Side-chain swaps in a minibinder against anti-sigma F factor

The target was anti-sigma F factor from Syntrophomonadaceae, a protein of the kind that holds a sporulation sigma factor inactive. Its site was a largely helical surface, with hydrophobic residues bordered by acidic ones. All structures and outcomes here were computed, and none has been tested experimentally.

Target sequence: MSIVNYVRFEFPSLPENVSFARSCVGAFVSQLNCTLDDIEEIKLVVSEAVSNCIIHGYENRNDGKIEIIASLLDDRSLELTVKDYGKGIENLEQAMQPSYSSDPNRMGLGFTFMKSFMDEMEISTQPHEGTSVLLKRHFLNRDRQAYA

Starting binder, 94 residues: MSLRDSLRRLLRRLFLSLYARRFNGGGDDEESEEEDRVFVGKILVRLFERNPELAQNPEVRRELIEAFAEEFGFDEDEVREIRRQAAELAARRQ

Modelled complex:
């Protein structure tokens, strides 16, 4: 088994839960021997991922479910899944465009920001069934390797 | 809606935790404010590093740098340095 620890929680698509979610994941990631900047970067990713659920998945409705699973793996990786059950993404290729989008909410810019802080990003989506974003980041412990 | 307006909305959403931290715990501490600007500047450079097409498009590059500078109060020397780093990254081959 490669999973060392995990947390799983869910909450309604209330805007105030963006702060709650990023604080929860930030505290969880602090278990890794990583920098404060690393933790702040993960908080940015969580904030954007949850905001996408609220704004795009649920169109600012407050009664949608958002699920987060954060897993620490034995190779010092964080695996983060953020899932909604909203309207999904009709044209994922267009939504993933890194530089510009005709969508007033600029979904592509948000995905570009999340990719900038993570090693992997995978989006699973079906129209009317929701969207799941899987994010993975490996945290090198060069100080530990240098001493071992 | 302009690219600048969209970027500023995104930045406010992305960096909400920095604003909340300053209001709830930090106050108007010059060292904390400088630390935030340093962190945000690193984020902008990393964005260009991981996404060269943003640095290679002069309009997008300018709009990103100016949106960050407006939102976080970069001075002219900070903007010039970030612009220089972005130009170097834009020149790199993939």
């Amino acid at each position: 088994m490669s999973i060392v620890n995990y947390v799983r929680f869910e909450f309604p698509s209330l805007p105030e839960n963006v702060s709650f979610a990023r604080s929860c994941v930030g505290a969880f990631v602090s278990q890794l021997n990583c920098t404060l900047d690393d933790i702040e970067e993960i908080k940015l990713v969580v904030s954007e991922a949850v905001s996408n659920c609220i704004i795009h998945g649920y169109e600012n409705r407050n009664d949608g479910k958002i699920e987060i699973i954060a897993s620490l793996l034995d190779d010092r990786s964080l695996e983060l899944t953020v899932k909604d059950y909203g309207k999904g993404i009709e044209n994922l290729e267009q939504a993933m465009q890194p530089s510009y989008s005709s969508d007033p909410n600029r979904m592509g810019l948000g995905f570009t920001f999340m990719k900038s802080f993570m090693d992997e990003m995978e989006i699973s989506t079906q129209p009317h069934e929701g969207t799941s974003v899987l994010l993975k980041r490996h945290f090198l412990n060069r100080d530990r390797q240098a001493y071992a | 809606m302009s690219l600048r307006d969209s970027l500023r909305r995104l930045l406010r959403r992305l960096f909400l935790s920095l604003y909340a931290r300053r209001f709830n715990g930090g106050g108007d501490d010059e060292e904390s404010e400088e630390e935030d600007r340093v962190f945000v500047g690193k984020i902008l450079v990393r964005l260009f590093e991981r996404n060269p097409e943003l640095a290679q498009n002069p309009e997008v590059r300018r709009e990103l740098i100016e949106a960050f500078a407006e939102e976080f109060g970069f001075d002219e020397d900070e903007v010039r340095e970030i612009r220089r780093q972005a130009a170097e990254l834009a020149a790199r081959r993939q």

The starting binder met the site mainly through its first two helices, laying nonpolar side chains against target L44, L109, F113 and F117 and pairing basic ones with target D37, E41 and E48. Each round made swaps in the working design, the best binder up to that point, and was judged against it.

Round 1. The binding prediction for R21K, F39S and I43L was a large loss. In helix 2, binder F39 had covered target D37, E40, E41 and L44, whereas serine made no steady contact. Binder L43 kept target L44 and F117 but lost E41, and K21 in helix 1 hydrogen-bonded to target S23. The pose shifted, and binder R50 lost its contacts with target S116. Removing the broad aromatic ring was a plausible cause, though it was not tested alone.

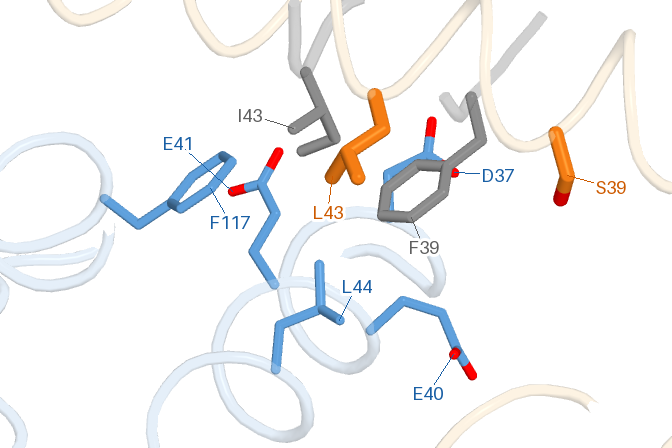
Binder swaps I43L and F39S beside target D37, E40, E41, L44 and F117, with old side chains gray, new ones orange and target residues blue. Each close-up shows one of several predicted models, with close polar atoms joined by dashes; the text goes by what most predictions agree on, which may be fewer bonds.

Round 2. The binder bearing L7Q and F68L was predicted to hold the target far less well than the working design. Binder L7 in helix 1 had rested on target L109, and F68 in helix 4 had grazed target F113. The variant could not be placed reliably, so its contacts were unknown. A polar glutamine may have been a poor partner for the target leucine.

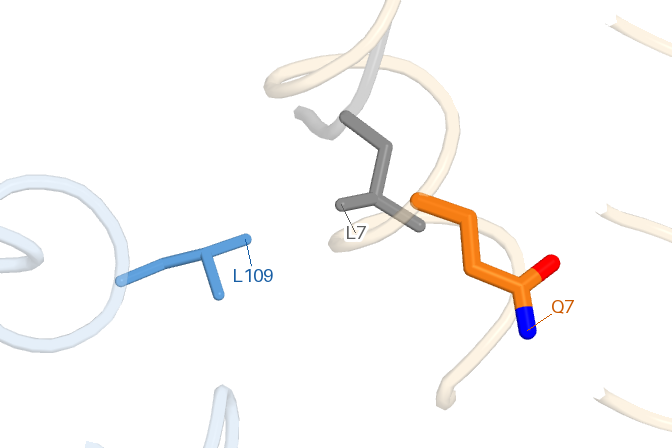
Binder swap L7Q near target L109.

Round 3. With L3M, L14P and L16R, all in helix 1, the binder was predicted to bind more weakly. Binder M3 kept the contact with target Y100, and R16 only brushed target R22. Binder P14 retained target L44 and F113 but lost E48. Proline lacks a backbone amide hydrogen and may have strained the helix, while R16 put a positive charge near another.

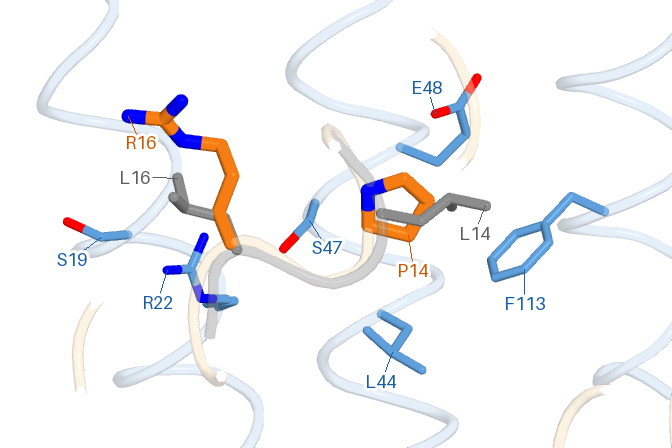
Binder swaps L14P and L16R with target R22, L44, E48 and F113.

Round 4. The predicted affinity of the L11E, F15Y and R50Y variant fell sharply, and no dependable pose emerged. Binder L11 had made no steady target contact, F15 had lain against target L44, and R50 had hydrogen-bonded to the backbone of target S116 and M118. Tyrosine cannot reproduce arginine's several hydrogen-bond donors, and the other swaps added polarity to helix 1. Any of them could have contributed.

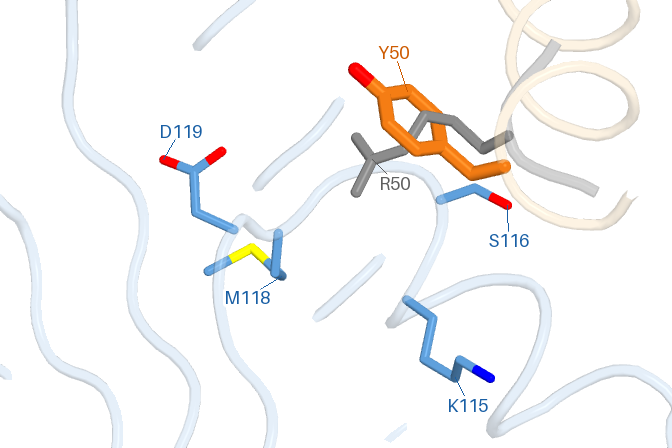
Binder swap R50Y near target K115, S116, M118 and D119.

Round 5. For this binder, R21L and F39I were predicted to hinder binding. Position 21 had no steady target contact before or after. Binder I39 lost all the contacts of phenylalanine, and binder I43 and R46 lost their packing on target E41 and F117, respectively. Hydrophobicity alone appeared insufficient at position 39, which probably needed the ring's reach.

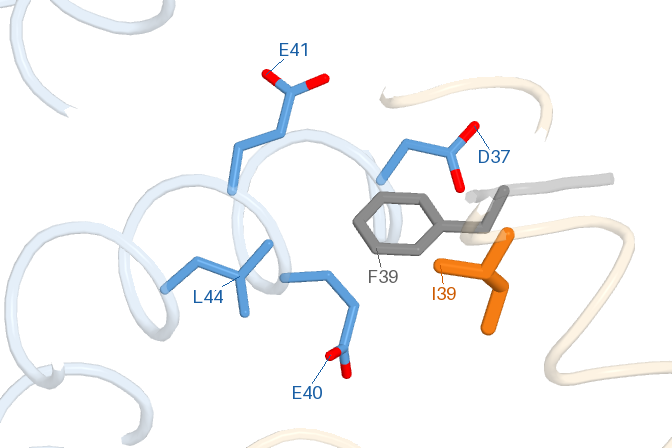
Binder swap F39I with target D37, E40, E41 and L44.

Round 6. The computed result for F15A, R46Q and R50V was a large loss. Binder A15 no longer reached target L44. In helix 2, Q46 kept the hydrogen bond to the target S116 backbone and the contact with F117, but lost the salt bridge to E41. Binder V50 still touched target S116 but could offer no side-chain hydrogen bond. These simultaneous losses could not be weighed separately.

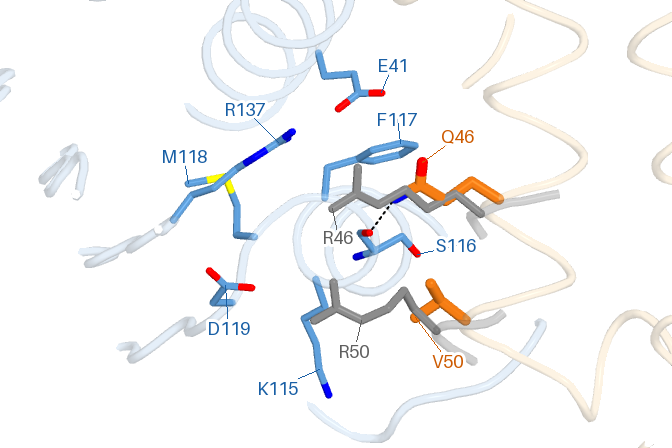
Binder swaps R46Q and R50V with target E41, S116, F117 and M118.

Round 7. The binder carrying S2Q, R46M and R50E was predicted to attach far more poorly, with no reliable placement. Binder S2, near the N terminus, had only skimmed target R106. Methionine at 46 removed the charge that had paired with target E41, and glutamate at 50 put an acceptor where arginine had donated hydrogen bonds to the target backbone. Both were likely liabilities.

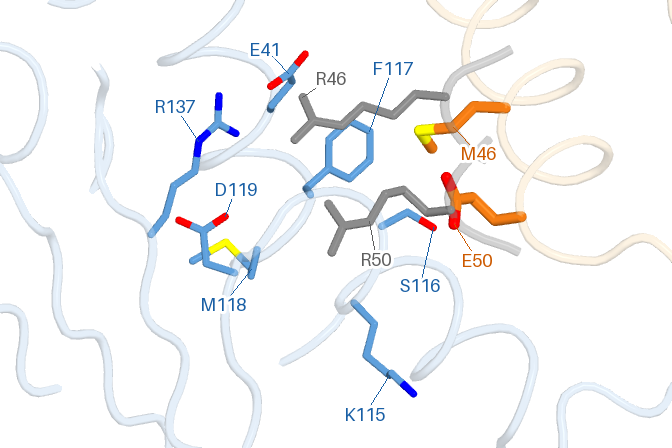
Binder swaps R46M and R50E near target E41, S116, F117 and M118.

Round 8. With L10Y and L47F, the binder was expected to bind about as strongly as the working design. In helix 1, Y10 hydrogen-bonded to target E48 and touched L109 and G110, but gave up leucine's contact with F113. In helix 2, F47 kept target F113 and added T112. Gains and losses may have offset each other, and the starting binder remained the working design.

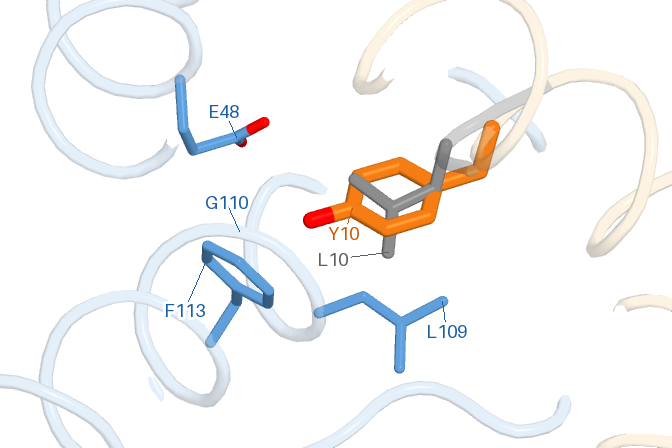
Binder swap L10Y with target E48, L109, G110 and F113.

Round 9. The modelled affinity of the L7F and R46Q variant decreased. Binder F7 met target L109 as leucine had. Binder Q46 still lay on target F117 but lost both the salt bridge to E41 and the hydrogen bond to S116, and binder K42 parted from target D37. This suggested that the acidic edge of the site needed positive partners.

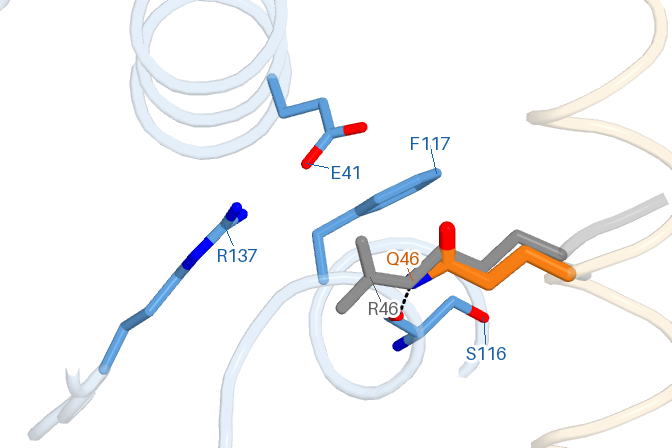
Binder swap R46Q with target E41, S116, F117 and R137.

Round 10. Together, L3F, S17E and I43V were predicted to help binding. In helix 1, binder S17 had scarcely reached target R22, whereas E17 formed a salt bridge with it, despite lying near target E40. The backbone of binder L14 also hydrogen-bonded to that arginine. Binder F3 added target S99 to its Y100 contact, and the smaller V43 kept target L44 and F117 while losing E41. The new charge pair was an appealing explanation, but was not isolated. All three swaps entered the working design.

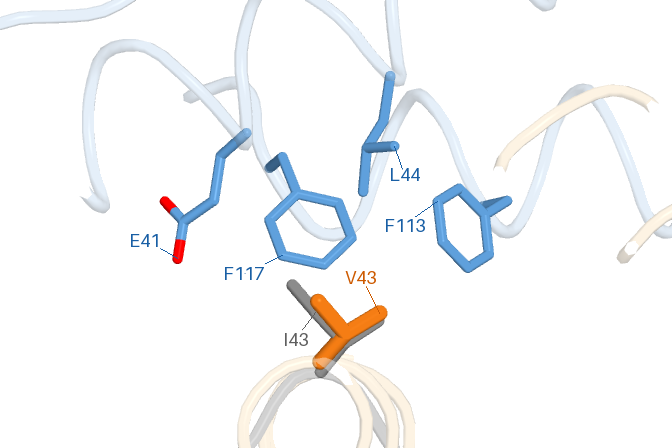
Binder swap I43V with target E41, L44, F113 and F117.

Round 11. The prediction for R13E, K42R and L47H was a large loss. Binder R13 in helix 1 had formed a salt bridge with target E48, whereas E13 paired with target R106 instead. Binder R42 preserved the bridge to target D37. Binder H47 touched target T112 and F113 and hydrogen-bonded to Y100 and S116, while binder R50 lost its bond to the S116 backbone. The charge reversal near target E48, or a more polar residue against F113, may have outweighed the new bonds.

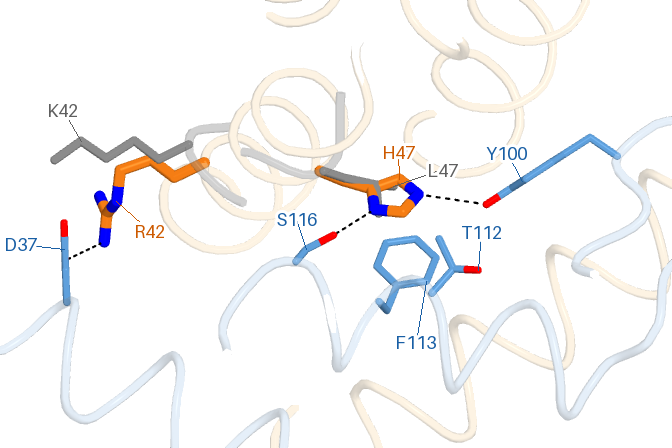
Binder swaps L47H and K42R with target D37, Y100, T112, F113 and S116.

Round 12. The binder bearing F39I, L47Q and R50Q was predicted to adhere far worse than the working design, and its position was uncertain. These swaps along helix 2 removed the ring over target L44, the nonpolar partner of target F113 and the arginine bonded to the target backbone. The combined disruption probably left that helix poorly anchored.

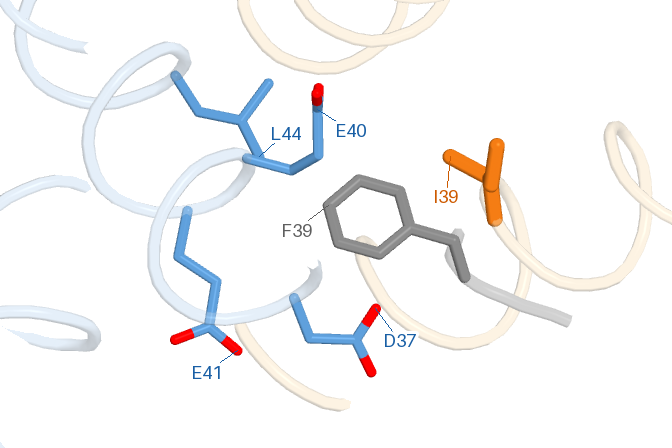
Binder swap F39I, with the variant laid onto the earlier design's pose, beside target D37, E40, E41 and L44.

Round 13. With S6Q and L54F, the binder was computed to bind about as well as before. Binder S6 in helix 1 had no steady contact, and Q6 only grazed target S99 and L109. In helix 3, F54 settled against target T112, which leucine had merely brushed. These peripheral contacts apparently added little, and the working design was unchanged.

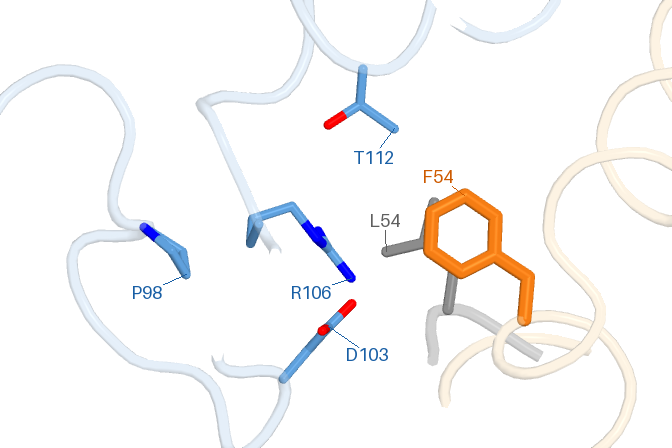
Binder swap L54F near target P98, D103, R106 and T112.

Round 14. The predicted affinity of the M1H and V43W variant dropped steeply. Terminal binder H1 touched target N105, and W43 added target F113 to the L44 and F117 contacts of valine. However, binder R46 and R50 both lost their hydrogen bonds to the target S116 backbone. The bulky indole may have propped helix 2 away from those partners.

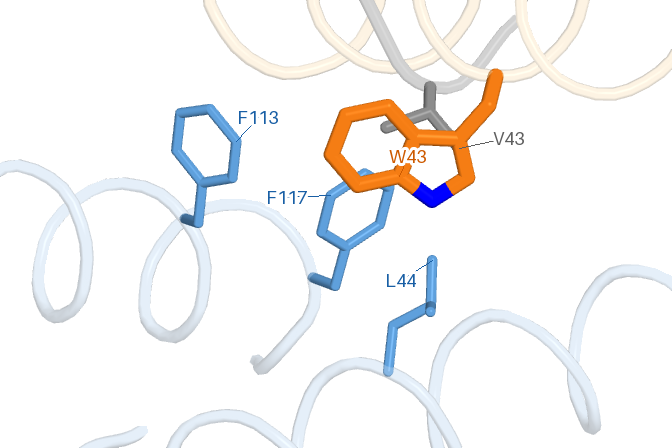
Binder swap V43W with target L44, F113 and F117.

Round 15. For this binder, S6Q, R46K and L54F were predicted to strengthen binding. Binder K46 kept the salt bridge to target E41 and the contact with F117, and now also packed against E41. It lost the bond to target S116 and remained near the like charge of R137. Binder F54 lay on target Y100 and T112, while Q6 stayed marginal. Since S6Q and L54F had made little difference in round 13, the gain pointed to R46K, at least in their company. Lysine may have fitted more snugly against the glutamate. All three swaps were carried forward.

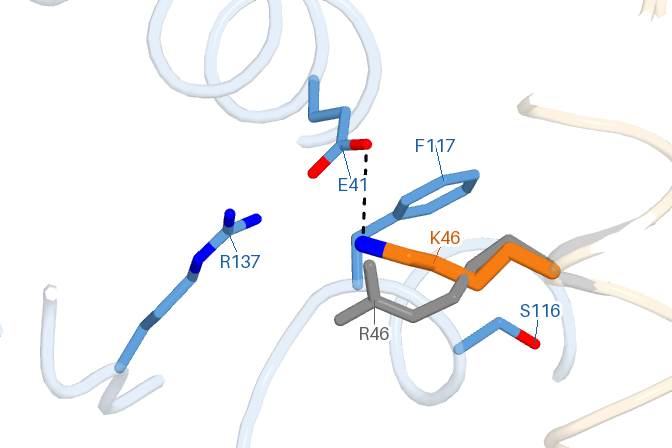
Binder swap R46K with target E41, S116, F117 and R137.

Round 16. The modelled outcome of L16I and L47F was a gain. Binder L16 had only skimmed target S19 and R22, whereas I16 packed against V18 and R22. Binder F47 again spanned target T112 and F113. Both swaps extended nonpolar contact, but L47F had brought no net gain alongside L10Y in round 8, so neither could be credited alone. Both joined the working design.

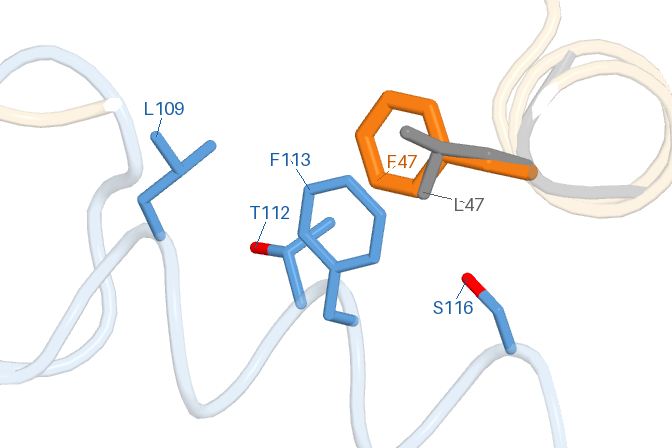
Binder swap L47F with target L109, T112, F113 and S116.

Round 17. The binder carrying L14M, F15Y and F47T was predicted to grip the target far less well. Binder M14 retained target L44 and F113 but lacked the backbone hydrogen bond to R22, and Y15 made no steady contact where phenylalanine had met target L44. The short, polar T47 only grazed target F113, S116 and F117. Thinner coverage of the hydrophobic center was the likely cause.

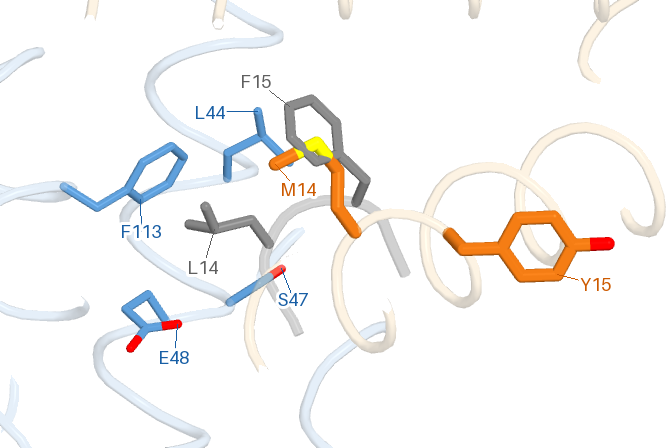
Binder swaps L14M and F15Y with target L44, S47, E48 and F113.

The best design overall came from round 16 and carried L3F, S6Q, L16I, S17E, I43V, R46K, L47F and L54F. Its interface was modelled with confidence, and it was predicted to bind far better than the start.

Final binder: MSFRDQLRRLLRRLFIELYARRFNGGGDDEESEEEDRVFVGKVLVKFFERNPEFAQNPEVRRELIEAFAEEFGFDEDEVREIRRQAAELAARRQ

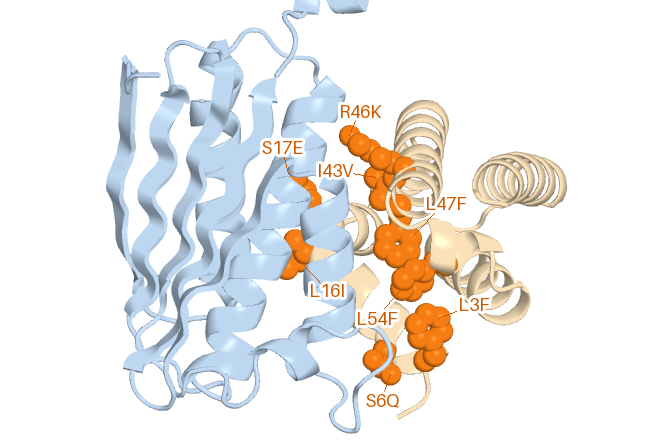
The whole final complex, with the target pale blue, the binder pale orange and side chains that differ from the start as orange spheres.

The predictions favored nonpolar coverage of target L44, L109, F113 and F117. Binder L7, L10, L14 and F15 supplied it from helix 1, and helix 2 contributed phenylalanine at 39, a compact branched residue at 43 and leucine or phenylalanine at 47. At the margins, the best design placed binder I16 against target V18 and R22, and F54 against target P98, L109 and T112.

Around this center, the predictions favored complementary charges: binder R13 for target E48, K42 for D37, lysine at 46 for E41, and glutamate at 17 for R22. Binder R50 provided a hydrogen bond to the target S116 backbone, and every variant replacing it fared far worse. The changes to avoid were smaller residues at 39, tryptophan at 43, proline at 14, polar residues at 7, 15 or 47, and loss of positive charge at 13, 46 or 50. Because swaps were made in groups, these position-level preferences remained inferences.